Interviewer: How does this 64-residue minibinder sit on its target, a cyclic nucleotide-binding domain-containing protein from Desulfobacter postgatei?

Starting design: VSISEKEKIFLKALLPSLLPEIAYLYAFLRRASDSDGDDPRIEYYRERYGDYGEIFDIVARALQ

Target: MLTNLQDLHDFLSRVPLFSSVPADQIQVIAGLFKKEFYHKGDIICRQDEPGDCMYVIRSGTVSVFKEADGEKIFVTELKRGDFFGEISLLLKASRNSTIEASLDVALFWHVMESEKPGSNQVLQFL

Computed backbone of the complex, before any changes:
Amino acid sequence: MLTNLQDLHDFLSRVPLFSSVPADQIQVIAGLFKKEFYHKGDIICRQDEPGDCMYVIRSGTVSVFKEADGEKIFVTELKRGDFFGEISLLLKASRNSTIEASLDVALFWHVMESEKPGSNQVLQFL
Amino acid sequence: VSISEKEKIFLKALLPSLLPEIAYLYAFLRRASDSDGDDPRIEYYRERYGDYGEIFDIVARALQ
Repeated sequence: MLTNLQDLHDFLSRVPLFSSVPADQIQVIAGLFKKEFYHKGDIICRQDEPGDCMYVIRSGTVSVFKEADGEKIFVTELKRGDFFGEISLLLKASRNSTIEASLDVALFWHVMESEKPGSNQVLQFL
Repeated sequence: VSISEKEKIFLKALLPSLLPEIAYLYAFLRRASDSDGDDPRIEYYRERYGDYGEIFDIVARALQ
């Protein structure tokens, strides 16, 4: 239990995504994230489905696929420290790709609650 | 109240971290667009670049 929060804090303080963020703010951000596990072959995000959360990869790898004309086409692989799903979180938009665990994966994930479903989270910030 | 103070801290950390990604996508797409129109792999990056553009257009308008 304390290990999960400490692991998350230590991890987030070292990833490029938050590399310029002060340590006290990393503590706040760590409190927003939850841990999730996926097995190799699991689908984490499906293209064109609604999405409302983002993920940061703690361990393992995921493959990014673009689905077109009934084909699933490999685009790239993401690994420890990489993130995905941020666009869906920020714009409340459908997933633009399918994300599949290519190894067993541990993720940290966050969903932003909004008082107005479908609201642009960036506008609410501002 | 639309979002919590904790989520404001999160957004203030997240949004600037996307700028290097935008720069990478721009450079990548500039090279790719000279040779390719319909590659689904290029489409993936094109969509991401456009979505980032939408995000930061909203930010820019809000700052006026």

Designer: It uses two helices. On the first, Phe10 settles among target Phe18, Ile29, Leu32, Phe33, Met54, His110 and Met112, while Leu14 and Leu15 meet target Leu90. On the second, Ile55 covers target Leu90 and Leu91, and Glu47 and Arg48 form salt bridges with target Lys66 and Glu86, respectively. Every structure and outcome here is computed, and nothing is measured.

Interviewer: What does the binder mutation S17G do?

Designer: It ranks higher and becomes the best design so far. Ser17, in the first helix, lies against target Leu17 and hydrogen-bonds to its backbone, whereas glycine only grazes it. Those lost contacts don't explain the gain.

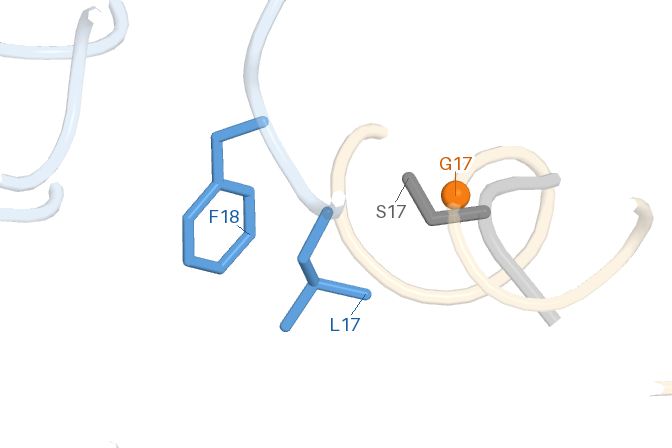
S17G near target Leu17 and Phe18, with the old side chain gray, the new residue orange and target residues blue. Only one of the repeated predictions is pictured each time, with dashes for its possible hydrogen bonds; the discussion ignores those that don't recur across predictions.

Interviewer: What about adding E7K, K8H, K12R and I58P?

Designer: That mutant ranks far lower, with no reliable placement on the target. Beforehand, binder Glu7 hydrogen-bonds to target His110, both lysines rest on target Phe125, and binder Ile58 meets target Val122 and Leu123. Charge reversal or a proline inside the second helix could be responsible, but neither is isolated.

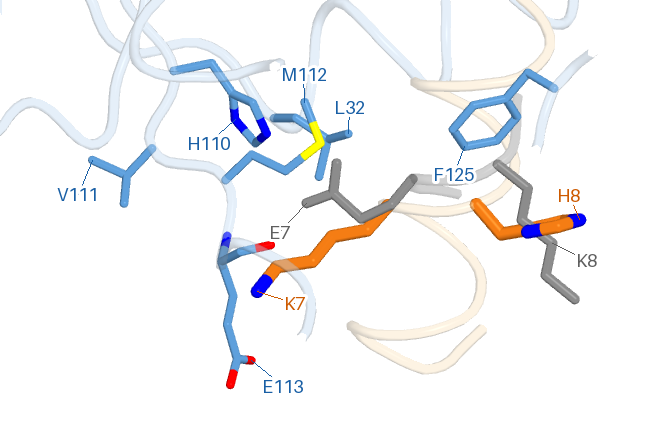
E7K and K8H, with target His110, Met112 and Phe125.

Interviewer: And V1S, G17M and P40E together?

Designer: They come out far behind in the prediction, and the new contacts are too uncertain to read. Binder Val1 normally touches target Glu115, and Pro40, in the second helix, lies against target Lys66 and Ile73. Losing those contacts may matter, or methionine may crowd target Leu17.

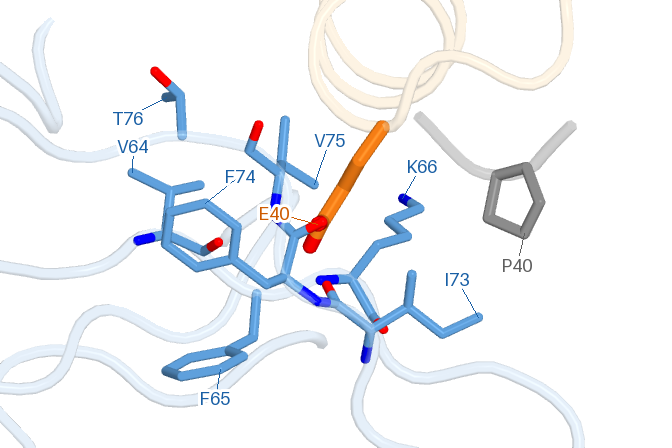
P40E laid onto the earlier design's pose, near target Lys66, Ile73 and Val75.

Interviewer: How do S4R, D51A and A62L fare?

Designer: They are predicted to boost binding, and all three join S17G. Binder Arg4 brushes target Ser114 and Phe125, where serine has no lasting contact. Ala51 keeps target Ile87 but loses Leu91, and binder Leu62 trades target Leu126 for Leu123 and Gln124. Binder Leu11 and Leu15 also gain nonpolar contacts, though Ile3 loses packing and Glu7 its hydrogen bond. Removing a charge beside greasy residues and enlarging a nonpolar side chain both plausibly help, but the credit belongs to the set.

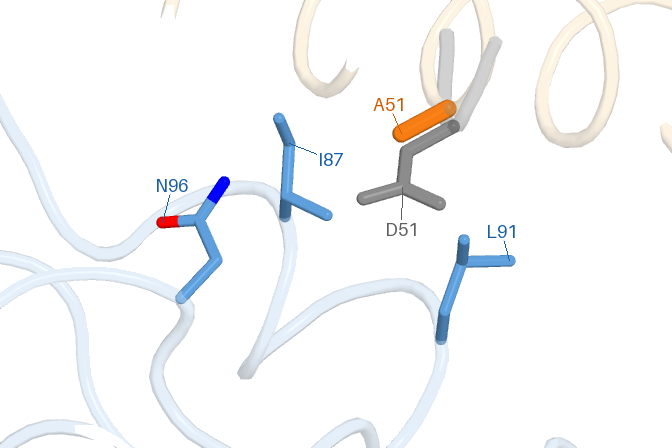
D51A beside target Ile87, Leu91 and Asn96.

Interviewer: What happens with I55V?

Designer: It ranks lower, so isoleucine stays. Binder Ile55 spans target Ile87, Leu90 and Leu91, while valine, one carbon smaller, misses Ile87. Binder Leu11 also loses target Val122, and binder Leu15 exchanges target Leu123 and Leu126 for Leu90. Thinner packing may be the cost in this background.

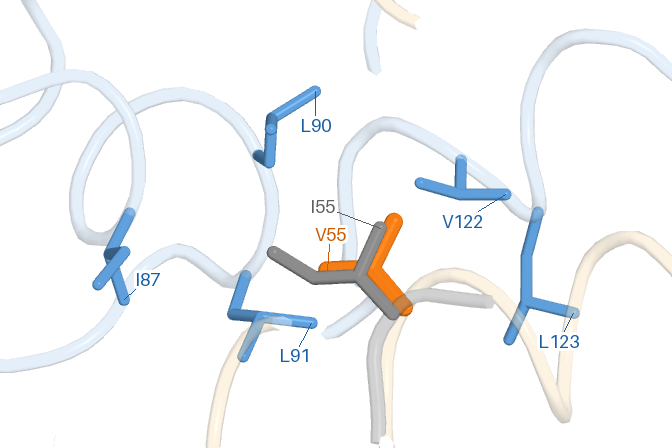
I55V among target Ile87, Leu90, Leu91, Val122 and Leu123.

Interviewer: What about I3R, E21T, R41L and I55V?

Designer: This mutant comes out ahead in the prediction, and all four mutations enter the best design so far. Where binder Ile3 only skims the surface, Arg3 lies against target Leu32 and hydrogen-bonds to the backbone of Val111, which suits a long side chain with a polar tip. Binder Thr21, like the glutamate it replaces, hardly reaches target Phe83, and position 41 moves from target Val75 to Thr76. Binder Val55 again loses target Ile87, but now gains Leu123. Since I55V alone ranks lower, its companions presumably offset it or change its fit.

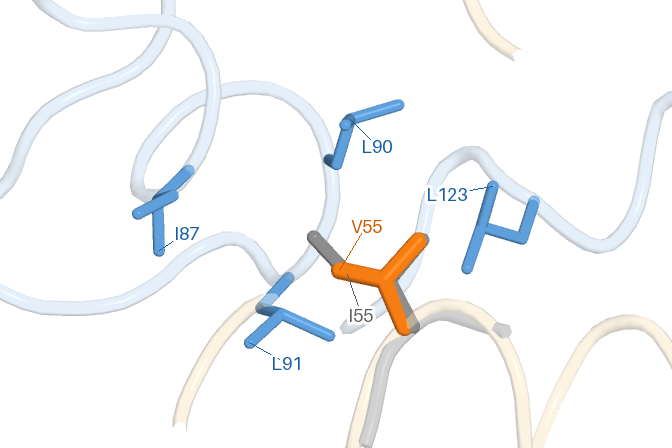
I55V with target Ile87, Leu90, Leu91 and Leu123.

Interviewer: What comes of I9V, Y44W and G53N?

Designer: The ranking is about level, and they aren't kept. Binder Val9 retains isoleucine's contacts with target Gln25, Val28 and Ile29. The larger ring of binder Trp44 adds target Thr76 to Val64 and Val75, while position 53 makes no consistent contact either way.

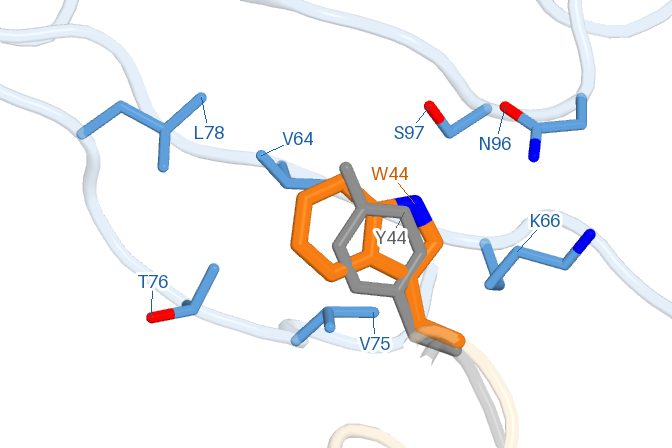
Y44W near target Val64, Val75 and Thr76.

Interviewer: And V59K?

Designer: It is predicted to diminish binding. Val59, in the binder's second helix, sits against target Leu123 and Leu126. Lysine holds neither, and binder Leu15 loses target Leu123 too. A charged tip seems a poor match for this leucine patch.

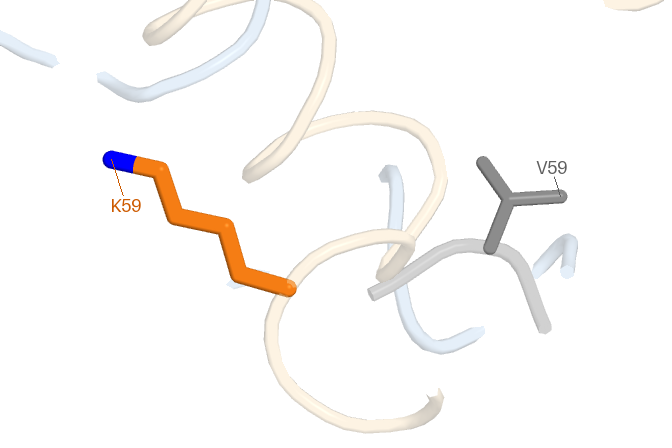
V59K, with the old binder laid onto the new pose and no target residue near enough to draw.

Interviewer: How about E7K, G17H and V55I?

Designer: That combination ranks far lower. Binder Lys7 keeps target Phe125 but loses Met112 and the hydrogen bond to His110, which Glu7 makes again in the best design so far. Binder His17 leans more on target Leu17, and Ile55 exchanges target Leu123 for Ile87. The whole binder shifts, and its Arg3 lets go of target Leu32 and Val111. Both mutants carrying E7K fall a long way, which makes the charge reversal a suspect without proving it.

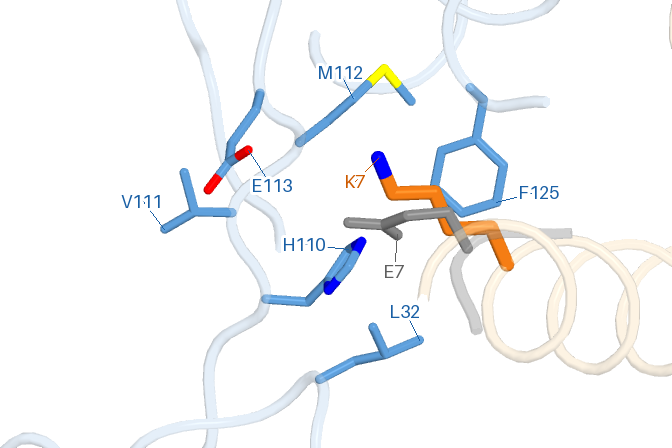
E7K near target His110, Met112 and Phe125.

Interviewer: What do R4E, E43Q, A51K and D57P do?

Designer: They come out behind in the prediction. Binder position 4 still meets target Phe125, position 51 still meets target Ile87, and positions 43 and 57 have no stable contact before or after. The direct contacts explain little, though binder Leu15 loses target Leu123. Proline may strain the second helix, or Lys51 may put an unwelcome charge by a nonpolar surface.

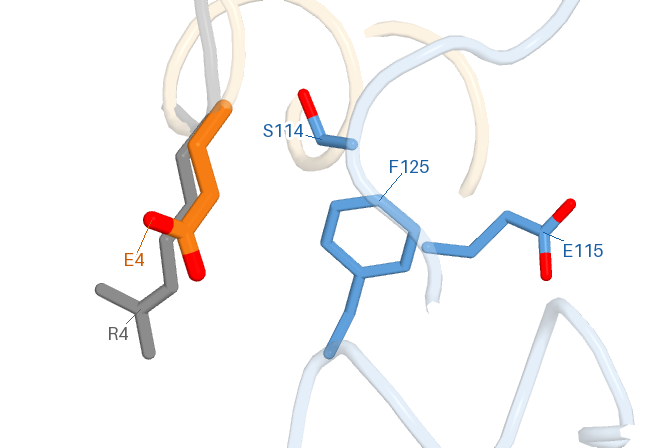
R4E beside target Ser114, Glu115 and Phe125.

Interviewer: Where does L18M land?

Designer: It ranks lower. Leu18, in the binder's first helix, bridges target Leu17 and Phe83, and methionine gives up both for Leu90. Both side chains are nonpolar, so leucine's branched shape is probably what suits this spot.

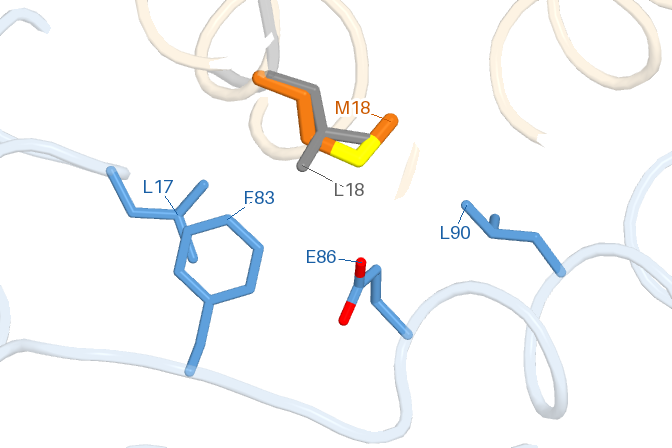
L18M among target Leu17, Phe83, Glu86 and Leu90.

Interviewer: And I58T?

Designer: This mutation is predicted to diminish binding. Binder Ile58 rests on target Leu123, whereas the smaller, more polar threonine meets Leu91. Some contacts appear elsewhere, but binder Arg4 and Lys8 lose target Phe125, and binder Leu14 loses target Met54. The site appears to prefer a fully nonpolar side chain.

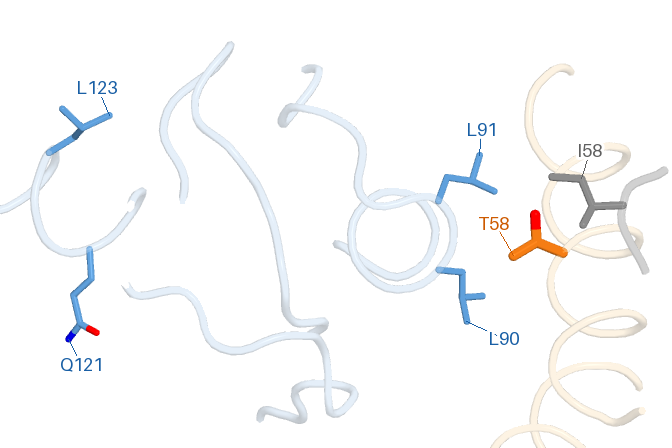
I58T near target Leu90, Leu91 and Leu123.

Interviewer: What is the effect of E54P?

Designer: The mutant comes out behind in the prediction. Either residue touches target Leu91, but contacts rearrange elsewhere, with binder Leu14 losing target Met54 and binder Leu15 losing target Leu90. Proline cannot donate a helical backbone hydrogen bond, so a distorted second helix is a reasonable inference.

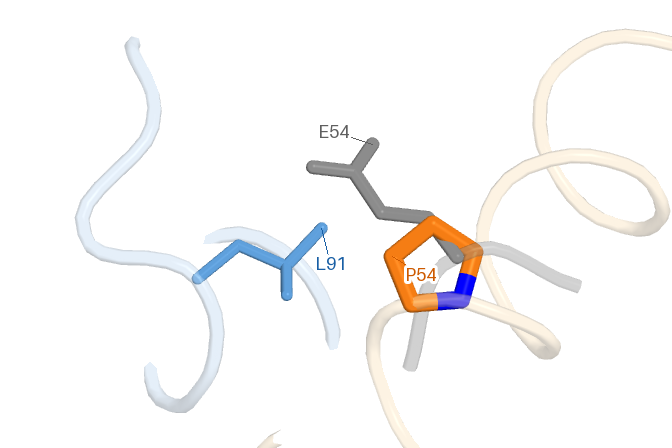
E54P beside target Leu91.

Interviewer: How do R4V, K8Y, I9L and E54W compare?

Designer: Together they rank lower. Binder Val4 drops the contact with target Phe125, and Tyr8 leaves that ring for target Leu126. Binder Leu9 and Trp54 keep their predecessors' partners. Although binder Glu7 gains hydrogen bonds to target Ser114, binder Leu15 and Leu62 both lose target Leu123. That lost packing may matter, but no single mutation can be blamed.

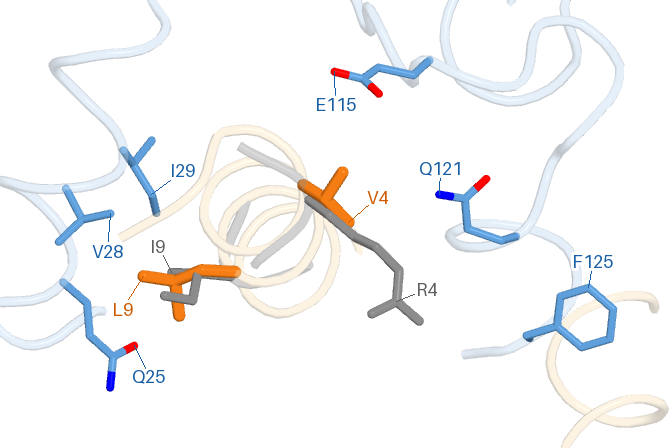
I9L and R4V, with target Gln25, Val28, Ile29 and Phe125.

Interviewer: What about L15R?

Designer: It is predicted to diminish binding sharply, leaving no trustworthy bound arrangement. Leu15, in the binder's first helix, nestles between target Leu90 and Leu123. Arginine would probably bury a bulky, charged group among leucines that cannot compensate for it.

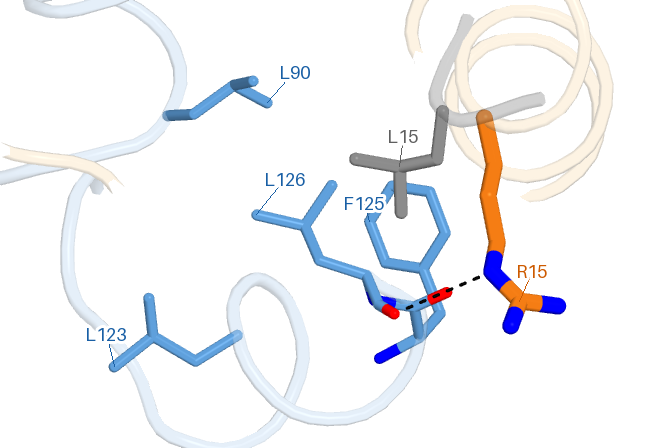
L15R with target Leu90, Leu123, Phe125 and Leu126.

Interviewer: And A13V, L15F, R48H and A51G?

Designer: They rank far lower, and the binder's position becomes uncertain. Beforehand, binder Ala13 fits against target Phe18 and Val21, and binder Leu15 against target Leu90 and Leu123, so larger side chains could crowd both sites. Binder His48 would probably lose arginine's salt bridge to target Glu86, and Gly51 lacks the methyl group that meets target Ile87. These effects can't be separated.

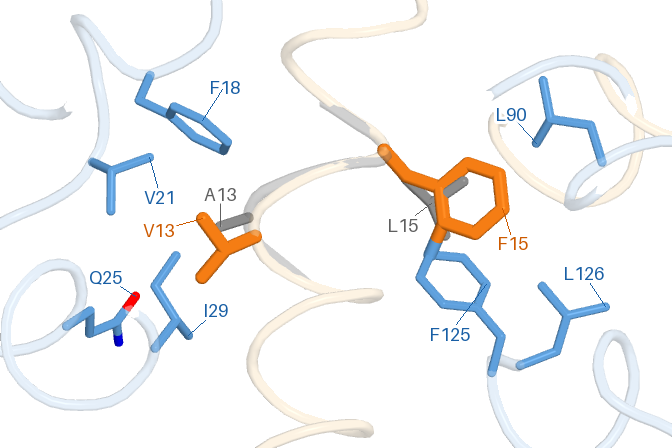
A13V and L15F, with target Phe18, Val21, Leu90 and Leu126.

Interviewer: Which design is best overall?

Designer: The one carrying I3R, S4R, S17G, E21T, R41L, D51A, I55V and A62L. It ranks far higher than the start, and its interface is predicted with confidence.

Final design: VSRREKEKIFLKALLPGLLPTIAYLYAFLRRASDSDGDDPLIEYYRERYGAYGEVFDIVARLLQ

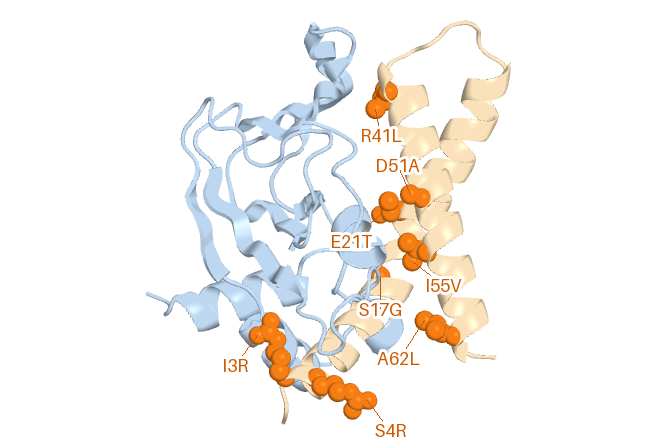
The whole final complex, with the target pale blue, the binder pale orange and side chains that differ from the start as orange spheres.

Interviewer: So what does this target want from a binder?

Designer: The predictions favor a closely fitted nonpolar face across both helices. On the binder's first helix, that means leucine at 15 against target Leu90 and Leu123, and leucine at 18 against target Leu17 and Phe83. Binder Phe10, Leu11 and Leu14 also sit in this core, though no mutant tests them. On the second helix, aliphatic residues at 55, 58, 59 and 62 cover target Leu90, Leu91, Leu123 and Leu126, and the choice at 55 may depend on the other residues. At binder position 17, glycine is favored over serine.

Polar partners surround that face: binder Arg3 with the backbone of target Val111, Glu7 with target His110, Glu47 with target Lys66, and Arg48 and Tyr52 with target Glu86. Their individual worth is less certain, because none is changed alone.

The predictions disfavor a positive charge at binder positions 15 and 59, methionine at 18, threonine at 58 and proline at 54. More tentatively, from combined mutations, they argue against lysine at 7, added bulk at 13, 15 or 17, and proline at 57 or 58.